# Shaping a minibinder against a phage connector protein

Our target was a phage gp6-like head-tail connector protein, from a family that helps join a phage's head to its tail.

Target sequence: MTAEELLNDVRNYLDITYSDTDGDTKLIGIITRGMAYLDAKAGKTLDYGKEGQSRALLLDYCRYARNSVLELFEQNFHSELIMLRIGVQTDEYAEDNGFI

The site ran along a helical stretch from Glu74 to Ala94, together with Lys41 and the loop residues Phe99 and Ile100. We began with a 93-residue minibinder that faced it with its second and third helices.

Starting binder: DEEEKKSAKLEKQYEKAKKKLRKVWKKTKKELKKAKTVEELRKILKKLTKKFKKTLLKTFEKDGLKITTEQIEEFIAKFAIGIFKEAVQELVQ

Computed backbone of the complex, before any changes:
């Protein structure tokens, strides 16, 4: 999914119910940066459209960024970010060796 | 040469940390026997990753060595993936 396709999901997570075109443009930028950050941590492009750890982390990334506390995100979610990398590499191992 | 000395020091510290993490893992190995799917194995690894991080930080702090966030991520991921590979092979036997 693109950042634009995720916009309404993020708006709902943040309880944004009003129309705000400039706010939406800003939020798309936050979503885009969040996906790039999480992809880099995982070492792979992730799927944010299905329920899972990557989507949950993206939503919380956006919440931290919007509330001007983004500098706290990595430390508060550090174990979850490590598991993101572990998940990618364990999936690749299981797939490469026919376990899944 | 200075980079090689720093790298050798770091590897020795990683080996000390590995020994301690193996002890933590052996104490929780009982839960591994209960896992019947790859998904359950990852759930156990999620719990262990938090314990591994605490143990790793404590080991480096005790010896007065600094470890970066990136070094923590790399070491713990590598160690946890090794445990996963070993455990998955036991599942299919």

Every structure and outcome here was computed, and none was measured. A script chose the swaps, always in the binder. Each candidate was built on the current lead and compared with it, and its swaps were kept only if it took over.

## Along the target helix

Variant p.Thr49Trp/p.Lys53Asn/p.Glu74Trp/p.Phe84Ser behaved as a severely compromised binder in the prediction. It had no reliable docking position. Thr49 had rested on target Ile82, Lys53 had hydrogen-bonded to target His78, and Phe84 had covered target Thr90 and Tyr93. Added bulk and lost contacts were both plausible causes.

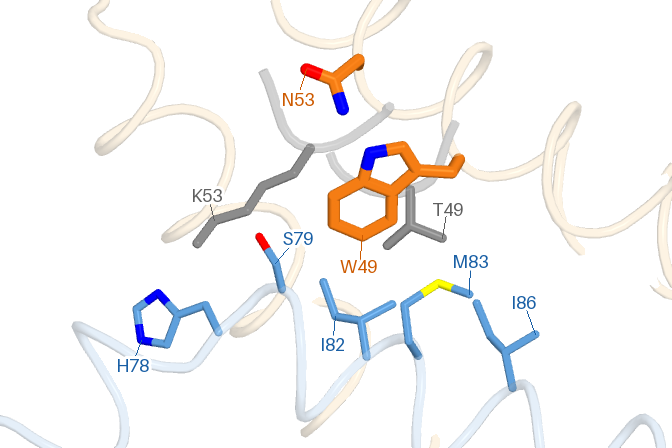
Swaps p.Thr49Trp/p.Lys53Asn near target His78, Ile82 and Met83, with old side chains gray, new ones orange and target residues blue. In every panel, a dashed line is a polar contact in that particular model; only those that persist from model to model count as bonds in the text.

Binding-wise, p.Leu45Arg/p.Ile76Val was predicted to be impaired. Leu45 had only grazed the target, whereas arginine hydrogen-bonded to target Gly87 and Thr90 and paired with Asp91. But the binder shifted, and both the shortened residue 76 and Thr49 left target Ile82. The polar gains apparently could not repay the lost packing.

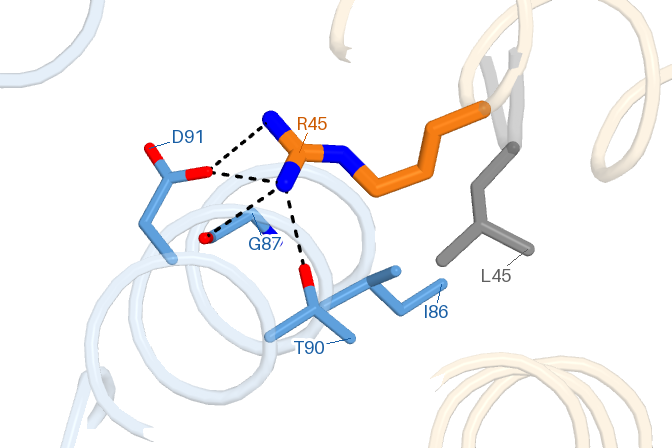
Swap p.Leu45Arg with target Gly87, Thr90 and Asp91, the old binder overlaid on the new pose.

For p.Leu45Phe/p.Glu74Gln/p.Phe84Tyr, computed binding fell sharply. No dependable pose emerged. Binder residues 45 and 74 had been marginal contacts, so one suspect was the hydroxyl added where Phe84 met target Thr90 and Tyr93.

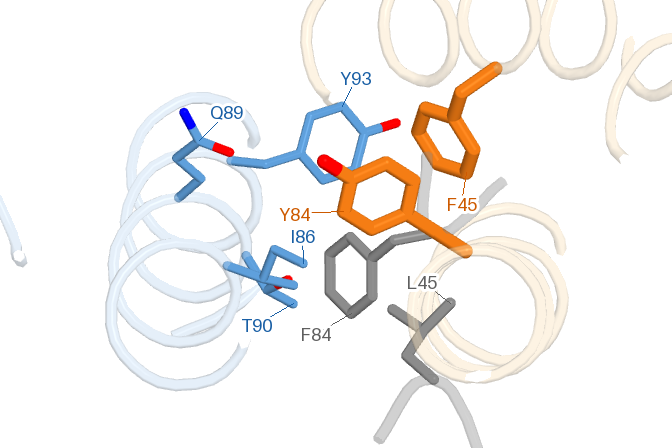
Swaps p.Phe84Tyr/p.Leu45Phe near target Ile86, Thr90 and Tyr93.

Variant p.Lys53Tyr/p.Glu70Asp/p.Glu73Ile was modelled as a much improved binder, and became the current lead. Tyr53 traded a hydrogen bond to target His78 for packing against both His78 and Ile82. Glu73 had paired with target Lys41 but sat near the like-charged target Glu74; isoleucine instead nestled against target Lys41, Leu81, Ile82 and Arg85. Asp70 took over the Lys41 salt bridge. Together, the swaps probably suited a greasy patch with a charged rim.

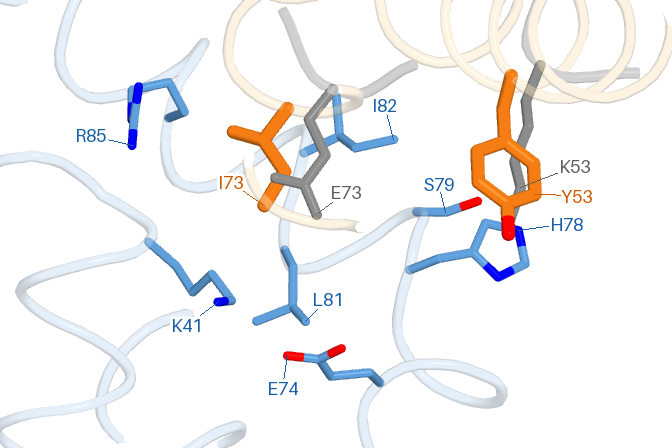
Swaps p.Glu73Ile/p.Lys53Tyr with target Lys41, His78, Leu81, Ile82 and Arg85.

Predicted binding improved with p.Lys26Glu/p.Arg42Gln/p.Lys50Pro/p.Ala77Ser, which took the lead. Gln42 replaced a salt bridge to target Asp91 with a hydrogen bond, while keeping one to target Thr90. Pro50 met target Met83, and binder Val38 reached target Ile100. Ser77 stayed against target Arg85, and residue 26 remained outside the interface. We could not credit any single swap.

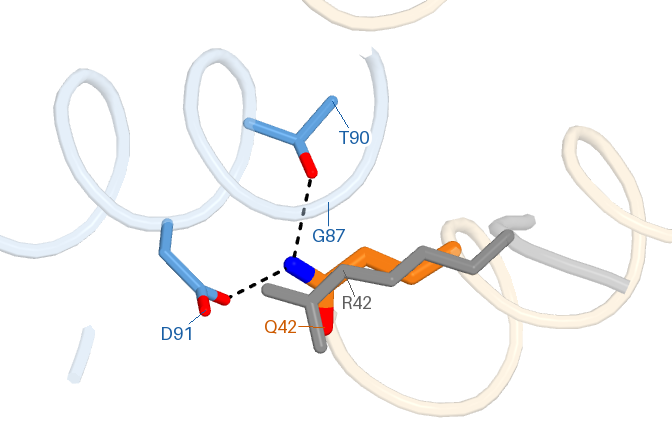
Swap p.Arg42Gln with target Gly87, Thr90 and Asp91.

## The third helix and its neighbors

With p.Ser77Pro/p.Ala80Gly came a large predicted drop in binding. The binder found no convincing placement. The original residues had touched target Arg85 and Ile86, and since proline and glycine both tend to destabilize helices, the third helix may have suffered.

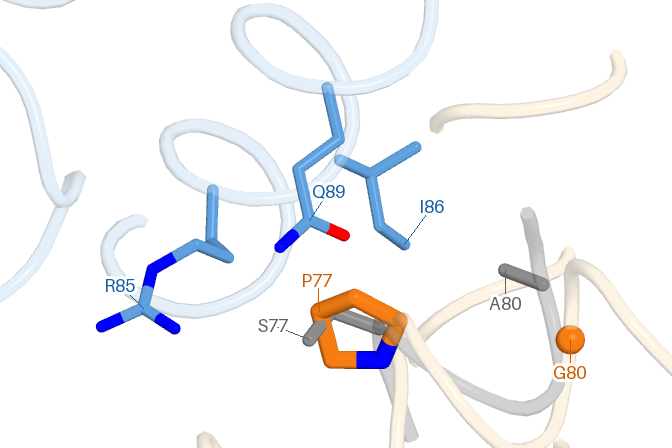
Swaps p.Ser77Pro/p.Ala80Gly near target Arg85 and Ile86, overlaid on the earlier design's pose.

Variant p.Ile76Phe/p.Phe84Gln/p.Lys85Gln/p.Val92Phe came out as a far poorer binder in the model. Its position was uncertain. Rings replaced the compact side chains on target Ile82 and Phe99, while glutamines replaced Phe84 and Lys85 against target Tyr93, possibly crowding some contacts and thinning others.

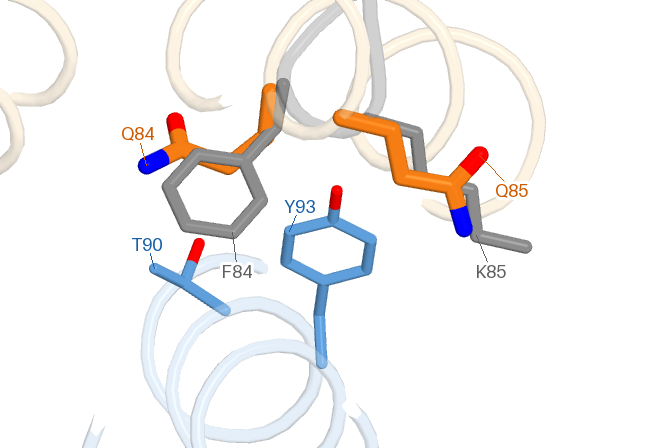
Swaps p.Phe84Gln/p.Lys85Gln near target Thr90 and Tyr93.

As for p.Ile72Ala/p.Ile73Met, its expected binding was impaired. Alanine no longer reached target Ile82. Methionine touched target Lys41, Leu81 and Ile82 but lost Arg85, and binder Asp70 now lay near the negative target Glu74. Looser packing and repulsion may both have contributed.

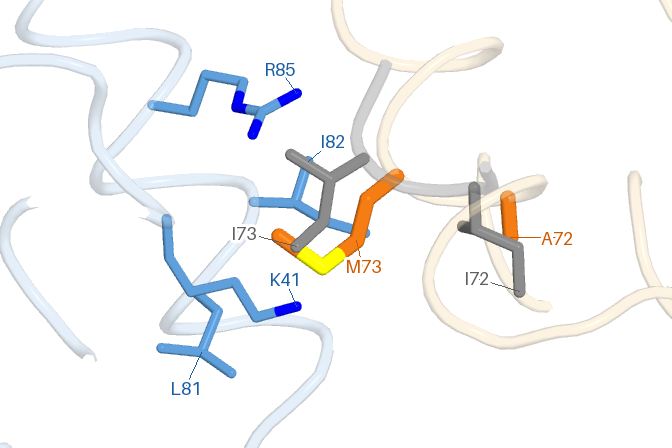
Swaps p.Ile73Met/p.Ile72Ala with target Lys41, Leu81, Ile82 and Arg85.

The computed change for p.Gln42Thr/p.Pro50Asp/p.Val88Thr was a decrease in binding. Thr42 seemed too short to keep the hydrogen bonds to target Thr90 and Asp91. Asp50 bonded to target Ser79 but gave up Met83, and Thr88 kept target Phe99 but lost Tyr93.

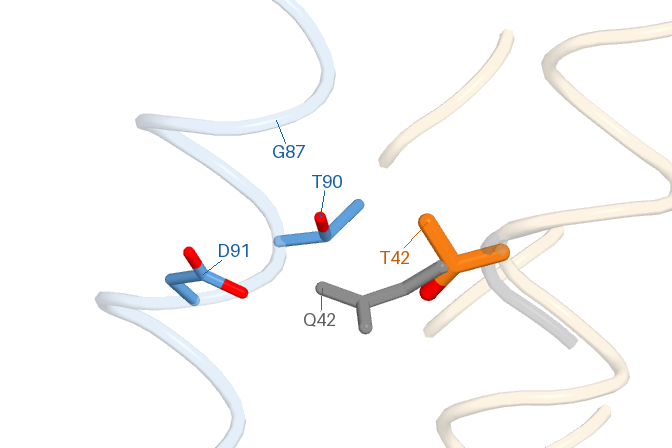
Swap p.Gln42Thr with target Gly87, Thr90 and Asp91.

Variant p.Lys46Leu/p.Thr49Trp/p.Ile72Leu/p.Phe84Lys was predicted to be a badly compromised binder. No trustworthy complex formed. Lys46 had leaned on target Met83, and Ile72 on Ile82. Tryptophan perhaps overfilled Thr49's space against target Ser79, Ile82 and Met83, while lysine put a charge where Phe84 had met target Tyr93.

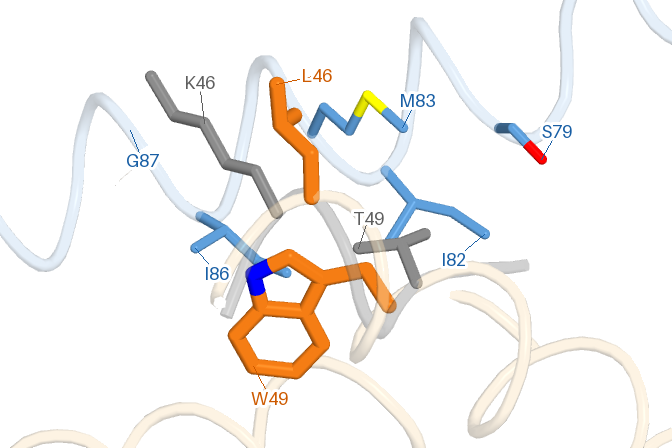
Swaps p.Thr49Trp/p.Lys46Leu near target Ser79, Ile82 and Met83, overlaid on the earlier design's pose.

## Around target Ile82 and Tyr93

In modelled binding, p.Gln42Asn/p.Tyr53Phe/p.Ile76Leu/p.Lys85Arg was heavily impaired. Residues 53, 76 and 85 kept their partners, but the shorter Asn42 bonded to target Thr90 without reaching Asp91. Binder Val38 and Pro50 also left target Ile100 and Met83. These modest losses did not fully explain so large a drop.

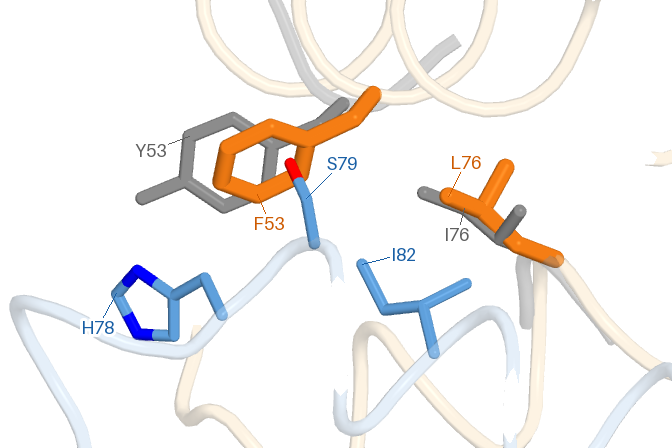
Swaps p.Tyr53Phe/p.Ile76Leu with target His78, Ser79 and Ile82.

For p.Asp70Met/p.Ile73Phe/p.Ile76Phe/p.Lys85Gln, we saw a steep decrease in predicted binding. The binder docked differently: Met70 and Phe73 moved to target Ile100, Phe76 to target Thr90, and Gln85 to target Met83. Removing the salt bridge to target Lys41 while enlarging both isoleucines likely spoiled the original fit.

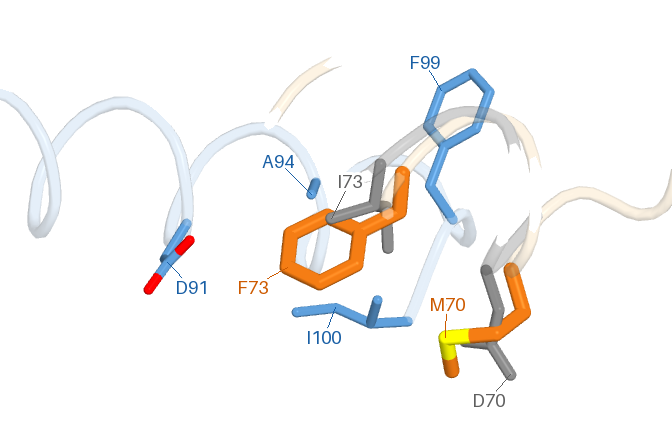
Swaps p.Ile73Phe/p.Asp70Met with target Ala94, Phe99 and Ile100, the old binder overlaid on the new pose.

Variant p.Ile81Trp/p.Lys85Trp behaved, computationally, as a much weaker binder. Trp81 kept target Gln89 and Thr90 and added Tyr93, which Trp85 also touched. Yet binder Val38 and Pro50 lost target Ile100 and Met83, so the big rings may have levered the second helix away.

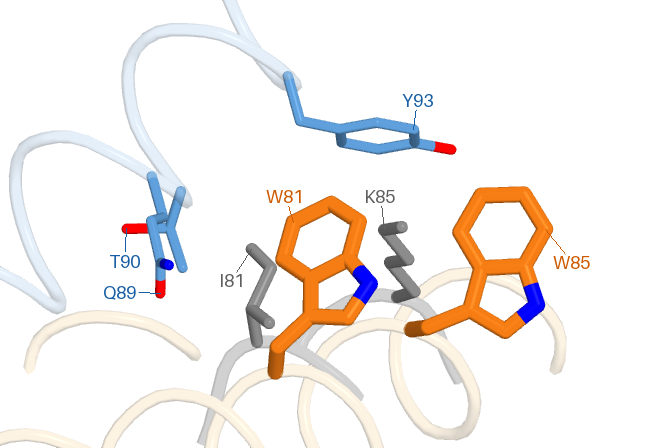
Swaps p.Ile81Trp/p.Lys85Trp with target Gln89, Thr90 and Tyr93.

## Target Arg85 and its surroundings

Binding-wise, p.Glu74Arg/p.Ala80Met was impaired in the prediction. Met80 touched target Ile86 just as alanine had, and Arg74 lost the faint contact with target Arg85. Like-charge repulsion or crowding was conceivable, but the contacts settled neither.

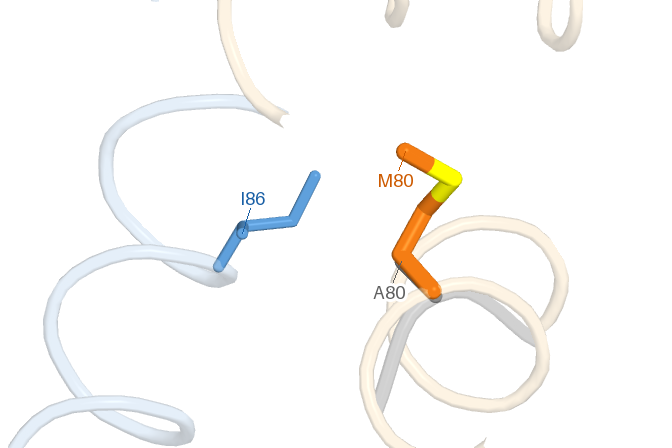
Swap p.Ala80Met with target Ile86.

The predicted effect of p.Ile73Leu/p.Glu74Gln/p.Ile76Leu/p.Phe84Val was a large loss of binding. We obtained no credible pose. The leucines reshaped the surface facing target Ile82, glutamine removed a charge near target Arg85, and valine removed the ring against target Tyr93. Any of these could have mattered.

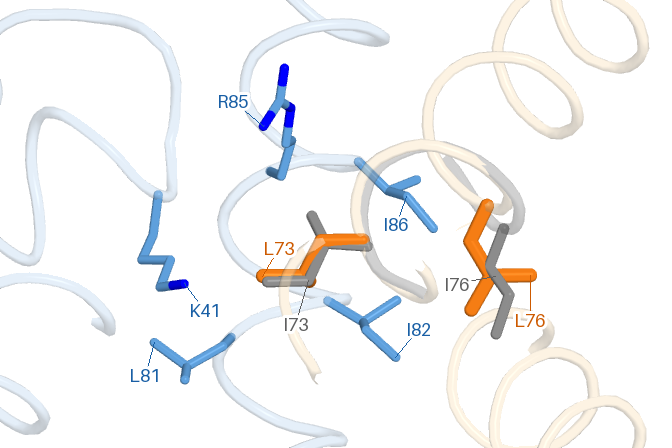
Swaps p.Ile73Leu/p.Ile76Leu near target Leu81, Ile82 and Ile86.

Variant p.Thr69Phe/p.Glu74Asp was computed to be an improved binder, and became the current lead. Thr69 had hydrogen-bonded to target Glu74; phenylalanine spread across target Lys41, Glu74, His78, Leu81 and Ile82. Binder Asp74 formed a salt bridge with target Arg85, which glutamate had only brushed. These gains apparently outweighed the lost hydrogen bond and binder Ile72's departure from target Ile82.

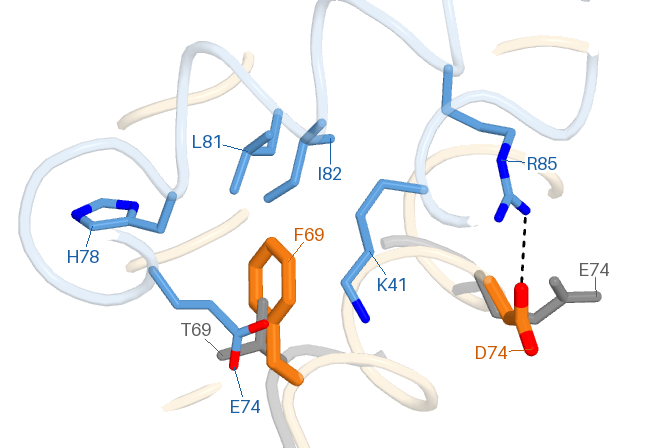
Swaps p.Thr69Phe/p.Glu74Asp with target Lys41, Glu74, His78, Leu81, Ile82 and Arg85.

Expected binding for p.Pro50Leu/p.Ile73Asn/p.Ser77Asp/p.Gln89Ile was severely impaired. Leu50 broadened its contact around target Met83, Asp77 paired with target Arg85, and binder residue 89 remained peripheral. But Asn73 let go of target Lys41 and Ile82, and Asp70 lost its salt bridge. A polar side chain was probably ill suited to that greasy patch.

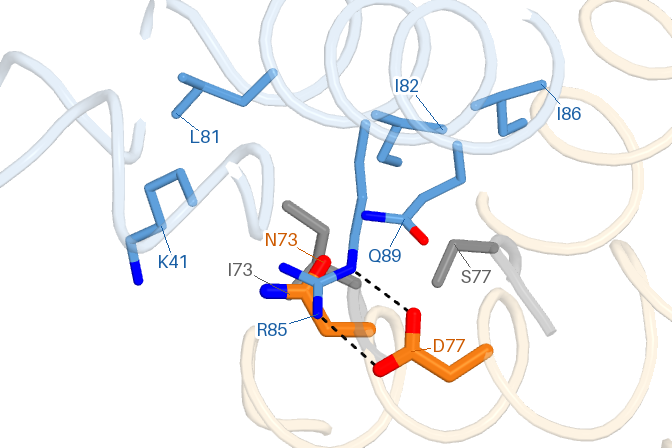
Swaps p.Ile73Asn/p.Ser77Asp with target Lys41, Ile82 and Arg85.

## The interface as a whole

The best design was the lead that gained p.Thr69Phe/p.Glu74Asp. It also carried p.Lys53Tyr/p.Glu70Asp/p.Glu73Ile and p.Lys26Glu/p.Arg42Gln/p.Lys50Pro/p.Ala77Ser. Its interface was modelled with confidence, and its predicted binding far exceeded that of the start.

Final binder: DEEEKKSAKLEKQYEKAKKKLRKVWEKTKKELKKAKTVEELQKILKKLTPKFYKTLLKTFEKDGLKITFDQIIDFISKFAIGIFKEAVQELVQ

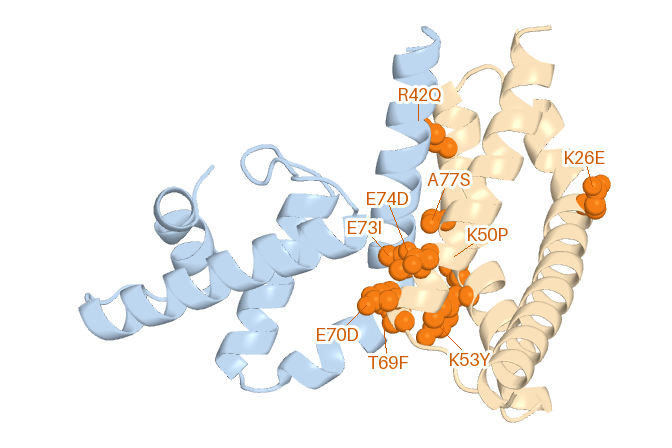
The final complex, with the target pale blue, the binder pale orange and side chains that differ from the start as orange spheres.

So what did this target want? The predictions favored hydrophobic cover around target His78, Leu81 and Ile82, supplied by aromatic rings at binder positions 53 and 69 and isoleucines at 73 and 76. At the rim, they favored aspartates at 70 and 74, paired with target Lys41 and Arg85. Further along, they favored binder Gln42 bonding to target Thr90 and Asp91, Phe84 against target Tyr93, and compact binder residues elsewhere: Thr49 and Pro50 on Met83, Ala80 on Ile86, and valines 38, 88 and 92 on the target's loop.

They disfavored candidates with tryptophans at binder positions 49, 81 or 85, helix breakers at 77 and 80, or polar gains bought with lost packing. Every candidate that replaced Ile73, Ile76 or Phe84 also fared worse, though always alongside other swaps, so the predictions favored preserving those residues without proving any one of them essential.